Our starting design is an antibody Fv that sits against an MqsR family toxin, part of a type II toxin-antitoxin system from Spirochaetota.

Here is the Fv: VH: QVQLQESGPGLVKPSQTLSLTCSFSGFSLSTADVIVGWIRQPSGKGLEWLAYIYSGGLSVYNPSLKSRLTISKDTSKNQVSLKITSVTAADTAVYFCARHRILKTDYWGQGTLVTVSS VL: DIQMTQSTSSLSASVGDRVTITCRASQRGEISVAWYQQKPGKAVKLLIYYTDILQSGVPSRFSGSGSGTDYTLTISSLQQEDFATYFCQQVDYISFTFGQGTKLEIK

And here is the target: MNNIIAAQLFIQRLKPLLEQNKVVFDPRNQKTMRFLLEEDMDESDVFEYLRKLDSSNYYDGPKADRNGEAGDIMMFLYPYEKTRIYIKLKIWTDKNGDFGAVISFHEEGDYD

In silico complex, binder last:
């Protein structure tokens, strides 16, 4: 499936950005912030899950940013306890290079 | 103990470039969620954010001032710097640096006054 | 960009009063709002973040609430040390816009 290959390429772009501290959080996502507080997770916990992603976690995408902003969006589901974590990520190019953002990181079933 | 301290020129002539440095201790720009930025306050007025820089180098600027601003960091020195080009009297303000984590701006410097006058 | 408006620039109240300071966002949506206290000669102090979470070390008489475009900071029983200017702020990963501030004067 072309989308599985797209997910592989997205993850290949993501991994270096994680190692360079170029992946940031969008604090506007209330479901993500609530989930992190409820599960007693910090940012380093989230980044550890992102480092473990592979194309078997692919859920949906690629998609454009629905706010009209530049960037490529990809969605993943990662096993977590008795459920899965819904992970929505963005990668974009700025004049200072590529950056990523965590748009969503919360329990599946409440998708954006 | 997290601390931030601003240093600047005190007085700058119109049309020149204003350079500010924030030196901080008690943390480093070593994790992806930590950012340091600049806020200013003209006398008797409100706070206006200027620019923030993430540990990985993403720079974000207030759109109303973006063309005149440059933020940079020196991670090994625990410093963040701001330059404002083509200053006018409207740039006279107290300049603060501050640390922001993903949900909050939790530590502020005491501020440094910069006056733009001929 | 989202603009944050504090329509009241100054208000007076007495010790013991319940005080509410308001902040309005220029657009509706998911907004992360923080509240700060500024006193002359002192560092700016974070009170509330993420709309309603109290910062560690801040007295429980402070609370935040809001949704959509309307956000509030409430002081349930005003104390002498609460005389200050209060700012709201909208935060996302690319924008950090403040309100104009509300000066709280104690009678």
């Amino acid at each position: 499936m072309n989308n599985i290959i797209a997910a592989q390429l997205f993850i290949q772009r993501l991994k270096p950005l994680l190692e360079q501290n170029k992946v940031v959080f969008d604090p506007r996502n209330q479901k993500t912030m609530r989930f992190l507080l409820e599960e007693d997770m910090d940012e380093s916990d989230v980044f550890e899950y992102l480092r473990k992603l592979d194309s078997s976690n692919y859920y949906d995408g690629p998609k454009a940013d629905r706010n009209g902003e530049a960037g490529d969006i990809m969605m993943f589901l990662y096993p977590y306890e008795k459920t899965r974590i819904y992970i929505k990520l963005k990668i974009w190019t700025d004049k200072n290079g590529d950056f990523g953002a965590v748009i969503s990181f919360h329990e599946e079933g409440d998708y954006d | 103990q997290v601390q931030l301290q601003e240093s600047g020129p005190g007085l700058v002539k119109p049309s020149q470039t204003l350079s500010l440095t924030c030196s901080f201790s008690g943390f480093s720009l070593s994790t992806a969620d930590v950012i340091v930025g600049w806020i200013r306050q003209p006398s008797g007025k409100g706070l206006e954010w200027l620019a923030y820089i993430y540990s990985g180098g993403l720079s974000v600027y207030n759109p109303s001032l973006k063309s005149r601003l440059t933020i940079s960091k020196d991670t090994s020195k625990n410093q963040v710097s701001l330059k404002i080009t083509s200053v006018t009297a409207a740039d006279t303000a107290v300049y603060f640096c501050a640390r922001h984590r993903i949900l909050k701006t939790d530590y502020w410097g005491q501020g440094t006054l910069v006056t733009v006058s001929s | 960009d989202i603009q944050m408006t504090q329509s009241t620039s100054s208000l007076s109240a007495s010790v013991g009063d319940r005080v509410t300071i308001t902040c309005r966002a220029s657009q509706r949506g998911e907004i992360s709002v923080a509240w700060y206290q500024q006193k002359p000669g002192k560092a700016v102090k974070l009170l509330i973040y993420y709309t309603d979470i109290l910062q560690s070390g801040v007295p429980s008489r402070f609370s935040g609430s809001g949704s959509g475009t309307d956000y509030t900071l409430t002081i349930s029983s005003l104390q002498q040390e609460d005389f200050a200017t209060y700012f709201c702020q909208q935060v996302d990963y690319i924008s950090f816009t403040f309100g104009q501030g509300t000066k709280l004067e104690i009678k």

All the structures and binding outcomes we discuss are computed, and none is measured. Binder residues carry H: or L: for the heavy or light chain, numbered sequentially along each, and residues without a prefix belong to the target.

On the heavy side, H:A32 rests against N21 and F47, H:Y54 against V24, and H:L58 against W92 and F99, while CDR-H3 covers F25, P27, M33 and E43. The light chain meets P27, R28 and a helical surface at Q30, M33 and L37. L:Y93 lies against V24, D26 and W92 and hydrogen-bonds to K90. Each design is made from, and compared with, the best so far, which we call the incumbent.

## Design 1: H:D33E

We begin in CDR-H1, where H:D33 touches E43, placing like charges close together. Lengthening it to glutamate leaves the prediction about level, and the start remains the incumbent. The glutamate contacts V24, F25, E43 and F47 and hydrogen-bonds to the F25 backbone, while H:R101 gains a salt bridge to E43. Holding an acid among hydrophobic residues may offset these additions.

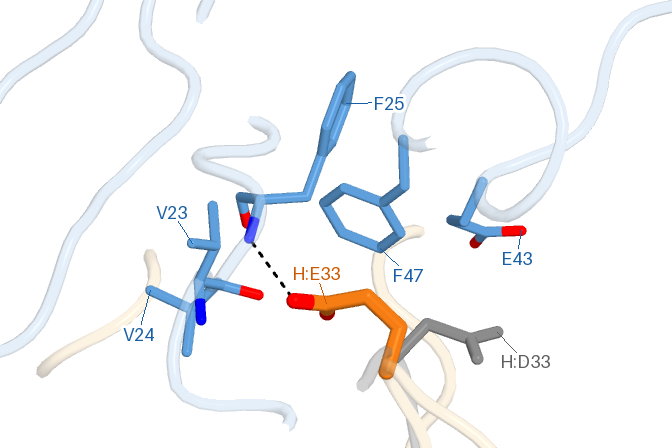
H:D33E beside V24, F25, E43 and F47, with the old side chain gray, the new one orange and target residues blue. Only one of the repeated predictions is pictured each time, with dashes for its possible hydrogen bonds; only those that persist from model to model count as bonds in the text.

## Design 2: H:G56W

H:G56, in CDR-H2, only grazes Q20, N21, K22 and F99. With tryptophan here, the modelled interface deteriorates sharply. The variant cannot be placed reliably, so we can only infer that the ring has too little room.

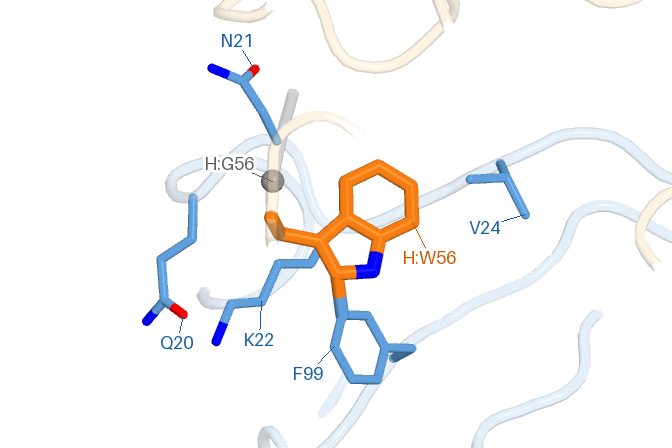
H:G56W with Q20, N21, K22, V24 and F99.

## Design 3: H:S59E

In the same loop, H:S59 makes faint contact with N96. Changing it to glutamate is expected to help, and this design becomes the incumbent. H:E59 forms a salt bridge with K95 and a hydrogen bond with N96. It seems to supply both the reach and the charge to engage this target loop.

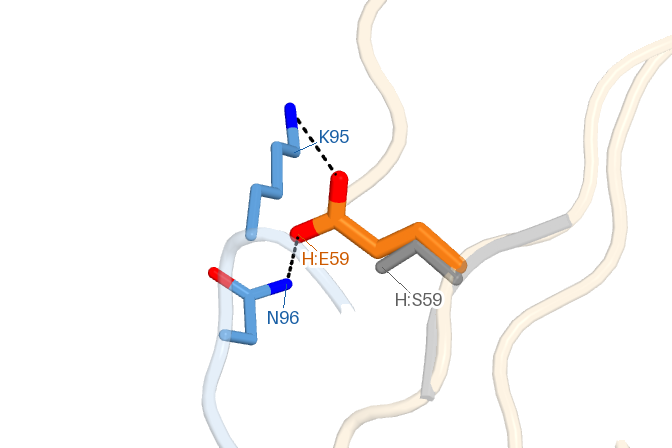
H:S59E next to K95 and N96.

## Design 4: H:G56D

In the incumbent, H:G56 shares a backbone-to-backbone hydrogen bond with N21. Substituting aspartate brings a large predicted loss. No dependable binding geometry emerges, but perhaps even a short side chain obstructs the close approach of the backbones.

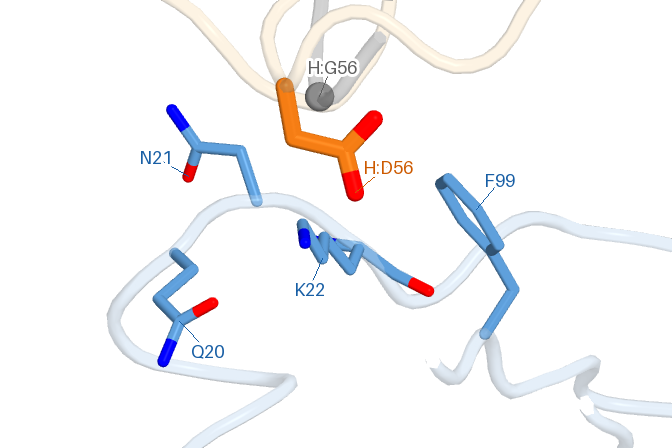
H:G56D, overlaid on the earlier design's pose, with Q20, N21, K22 and F99.

## Design 5: H:S30Q

H:S30, in CDR-H1, hydrogen-bonds to N21 through its own backbone. Glutamine makes little predicted difference and is not kept. The bond survives, presumably because it needs no particular side chain, although H:I102 loses its contact with F25.

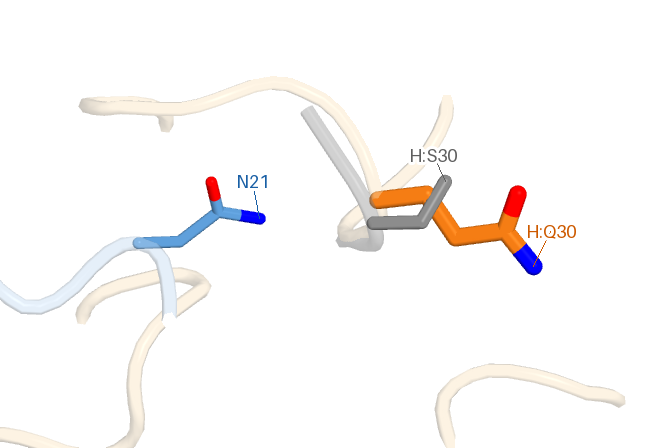
H:S30Q alongside N21.

## Design 6: H:Y54P

Next, proline replaces H:Y54, the CDR-H2 tyrosine lying against V24 on a target strand. This edit is expected to hurt badly. The resulting pose is too uncertain to read. Proline removes the aromatic surface and constrains the backbone, and either could be responsible.

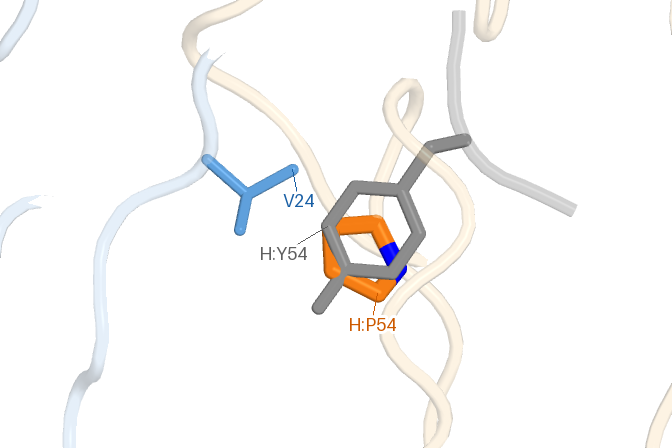
H:Y54P shown with V24.

## Design 7: H:E59A

Now we trim H:E59, the partner of K95 and N96, to alanine. The modelled interface deteriorates, so glutamate stays. Alanine has no consistent contact with the target, which supports the idea that those polar interactions matter.

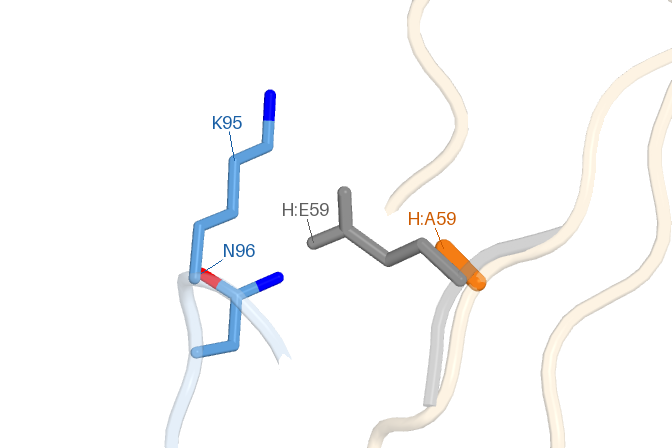
H:E59A near K95 and N96.

## Design 8: H:L58N

Its neighbour H:L58 nestles against W92, D94 and F99 in the incumbent. Asparagine, similar in size but polar, produces a steep predicted loss. It retains only F99, and H:E59 loses its hydrogen bond to N96. An amide is probably a poor substitute for a hydrocarbon against this aromatic patch.

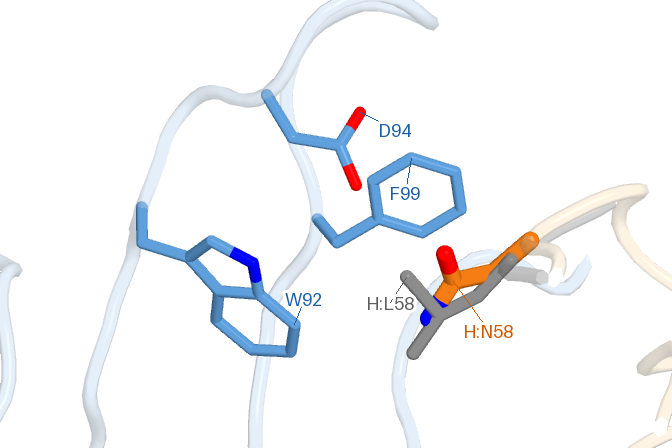
H:L58N with W92, D94 and F99.

## Design 9: L:D92S

Over in CDR-L3, the incumbent's L:D92 leans on R28 and forms a salt bridge with it. When we substitute serine, the modelled interface improves, and we carry this edit forward with H:S59E. Serine still touches R28, but the salt bridge is gone, so the contacts do not explain the gain. Possibly the charge pair did not repay the cost of stripping water from aspartate.

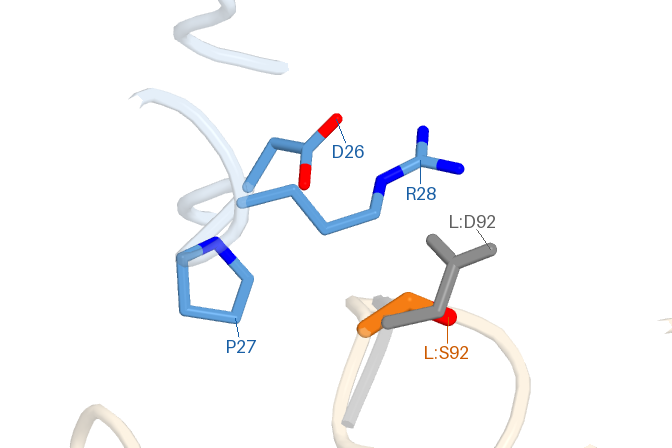
L:D92S beside D26, P27 and R28.

## Design 10: H:I102F

H:I102, in CDR-H3, contacts F25 and E43. Enlarging it to phenylalanine is predicted to be roughly neutral, and the incumbent stands. The ring keeps E43 and exchanges F25 for M33 and L36, while L:E30 now touches Q30 and hydrogen-bonds to its backbone. This looks like an even trade.

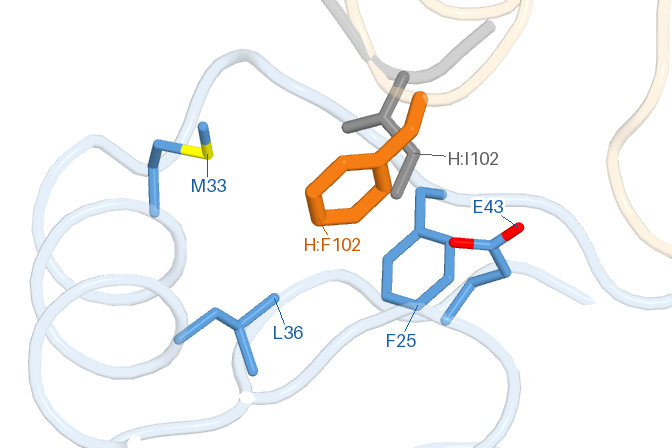
H:I102F among F25, M33, L36 and E43.

## Design 11: H:E59W

We return to H:E59, still bonded to K95 and N96, and put in tryptophan. The result is a predicted loss. The ring lies against both residues without the salt bridge or hydrogen bond, and L:Y93 loses contact with A101. Taken with serine and alanine, this suggests that the site favors polar pairing over simple coverage.

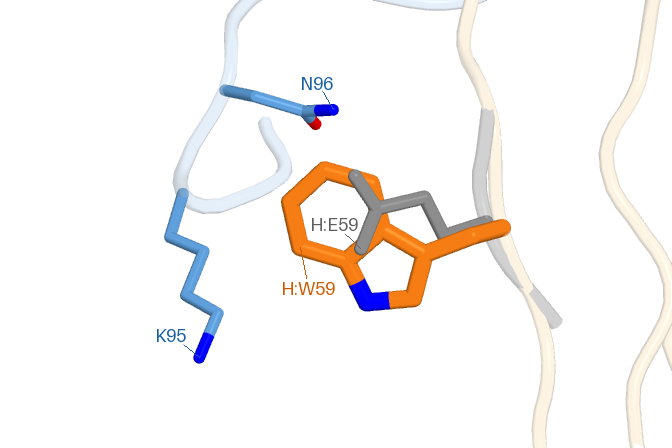
H:E59W alongside K95 and N96.

## Design 12: H:L103G

H:L103, in CDR-H3, rests on P27 and M33, and glycine removes its side chain altogether. That brings a predicted gain, and the edit joins the other two in the incumbent. Glycine only brushes P27, but H:D33 now settles against F25 and hydrogen-bonds to its backbone. Less bulk or more flexibility may let the neighbouring loop seat better.

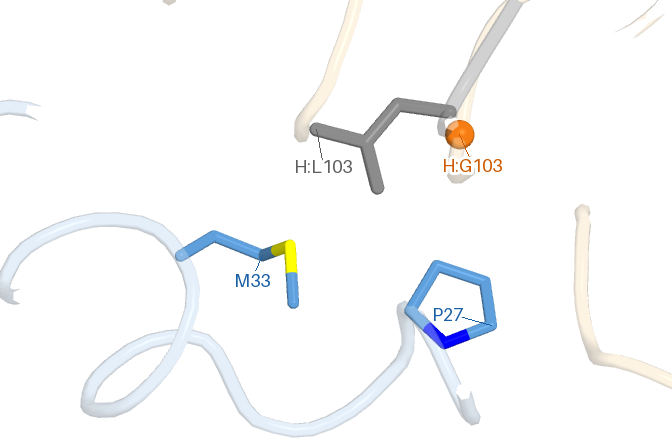
H:L103G with P27 and M33.

## Design 13: H:I35G

H:I35, in CDR-H1, has no persistent target contact. With glycine in its place the modelled interface is about as good as before, and we keep isoleucine. Glycine does not engage the target either. Elsewhere, H:D33 is no longer close to the like charge of E43, and L:E30 loses R28, changes that might cancel.

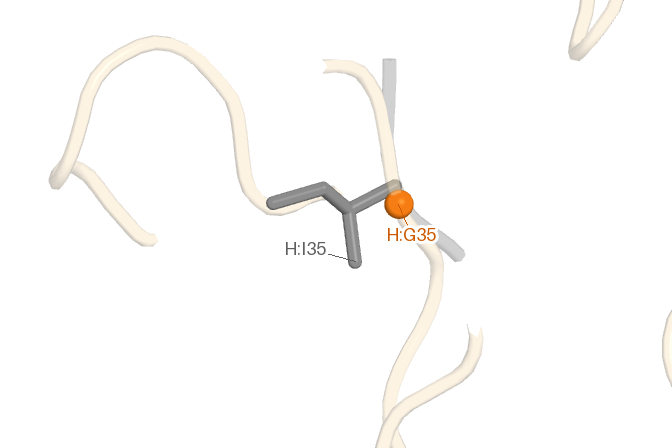
H:I35G, with no target residue near enough to draw.

## Design 14: H:H100L

H:H100 belongs to CDR-H3 but makes no steady contact with the toxin. Leucine is expected neither to help nor to hurt, so the incumbent is unchanged. It picks up no lasting contact, which is probably why the swap matters so little.

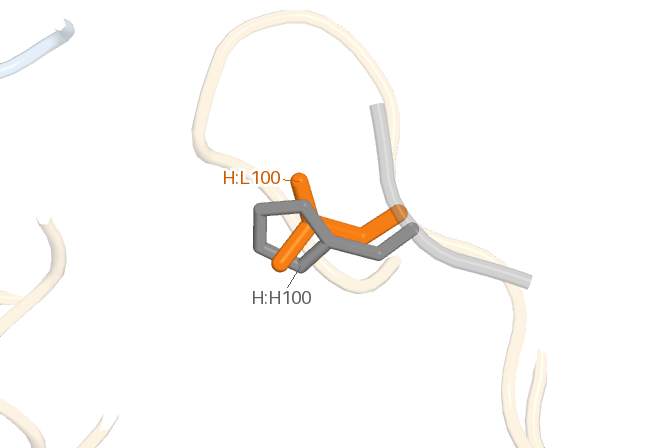
H:H100L, with no target residue within drawing distance.

## Design 15: H:G56K

Here lysine replaces H:G56, whose backbone is bonded to that of N21. The predicted loss is large. Lysine touches N21, hydrogen-bonds to the V23 backbone and forms a salt bridge with E43, and L:Y93 reaches the target's I103. But the backbone bonds to N21 from H:G56 and H:S30 disappear, and H:A32 loses N21 and F47. With aromatic, acidic and basic replacements all faring poorly, the likely requirement is glycine's small size or backbone freedom.

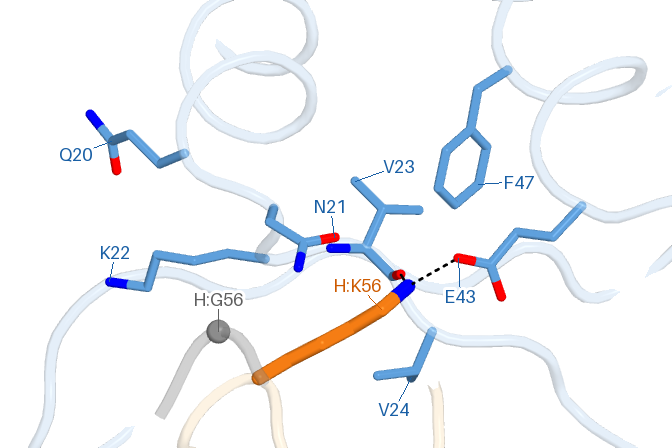
H:G56K with the stretch from Q20 to V24, plus E43 and F47.

## The overall result

The best design is H:S59E+H:L103G+L:D92S, a large predicted gain over the start, with a confidently modelled interface.

Its sequence is: VH: QVQLQESGPGLVKPSQTLSLTCSFSGFSLSTADVIVGWIRQPSGKGLEWLAYIYSGGLEVYNPSLKSRLTISKDTSKNQVSLKITSVTAADTAVYFCARHRIGKTDYWGQGTLVTVSS VL: DIQMTQSTSSLSASVGDRVTITCRASQRGEISVAWYQQKPGKAVKLLIYYTDILQSGVPSRFSGSGSGTDYTLTISSLQQEDFATYFCQQVSYISFTFGQGTKLEIK

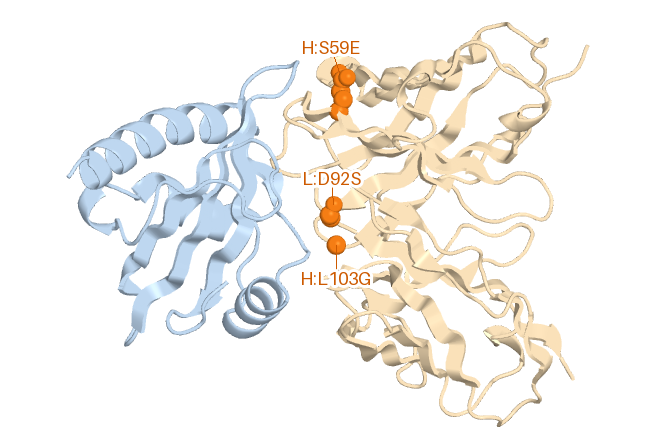
The whole final complex, with the target pale blue, the binder pale orange and side chains that differ from the start as orange spheres.

So what does this target want? The predictions are clearest in CDR-H2. They favor tyrosine H:Y54 against V24, glycine H:G56 beside N21, hydrophobic H:L58 on W92 and F99, and acidic H:E59 reaching K95. Around P27 and R28, they favor the small, uncharged H:G103 and L:S92.

The final model also places H:A32 on N21 and F47, H:D33 on F25, and H:I102 on F25, M33 and E43, with phenylalanine tolerated at that last position in an earlier background. H:R101 pairs with E43, L:D52 pairs with R34, and L:Y93 lies against V24 and W92 while bonding to K90, though no edit tests these three.

The predictions argue against adding a side chain at H:G56, putting proline at H:Y54, making H:L58 polar, or removing the acid at H:E59. Above all, they favor preserving the fit around N21, V24 and W92, even where an edit offers new contacts elsewhere.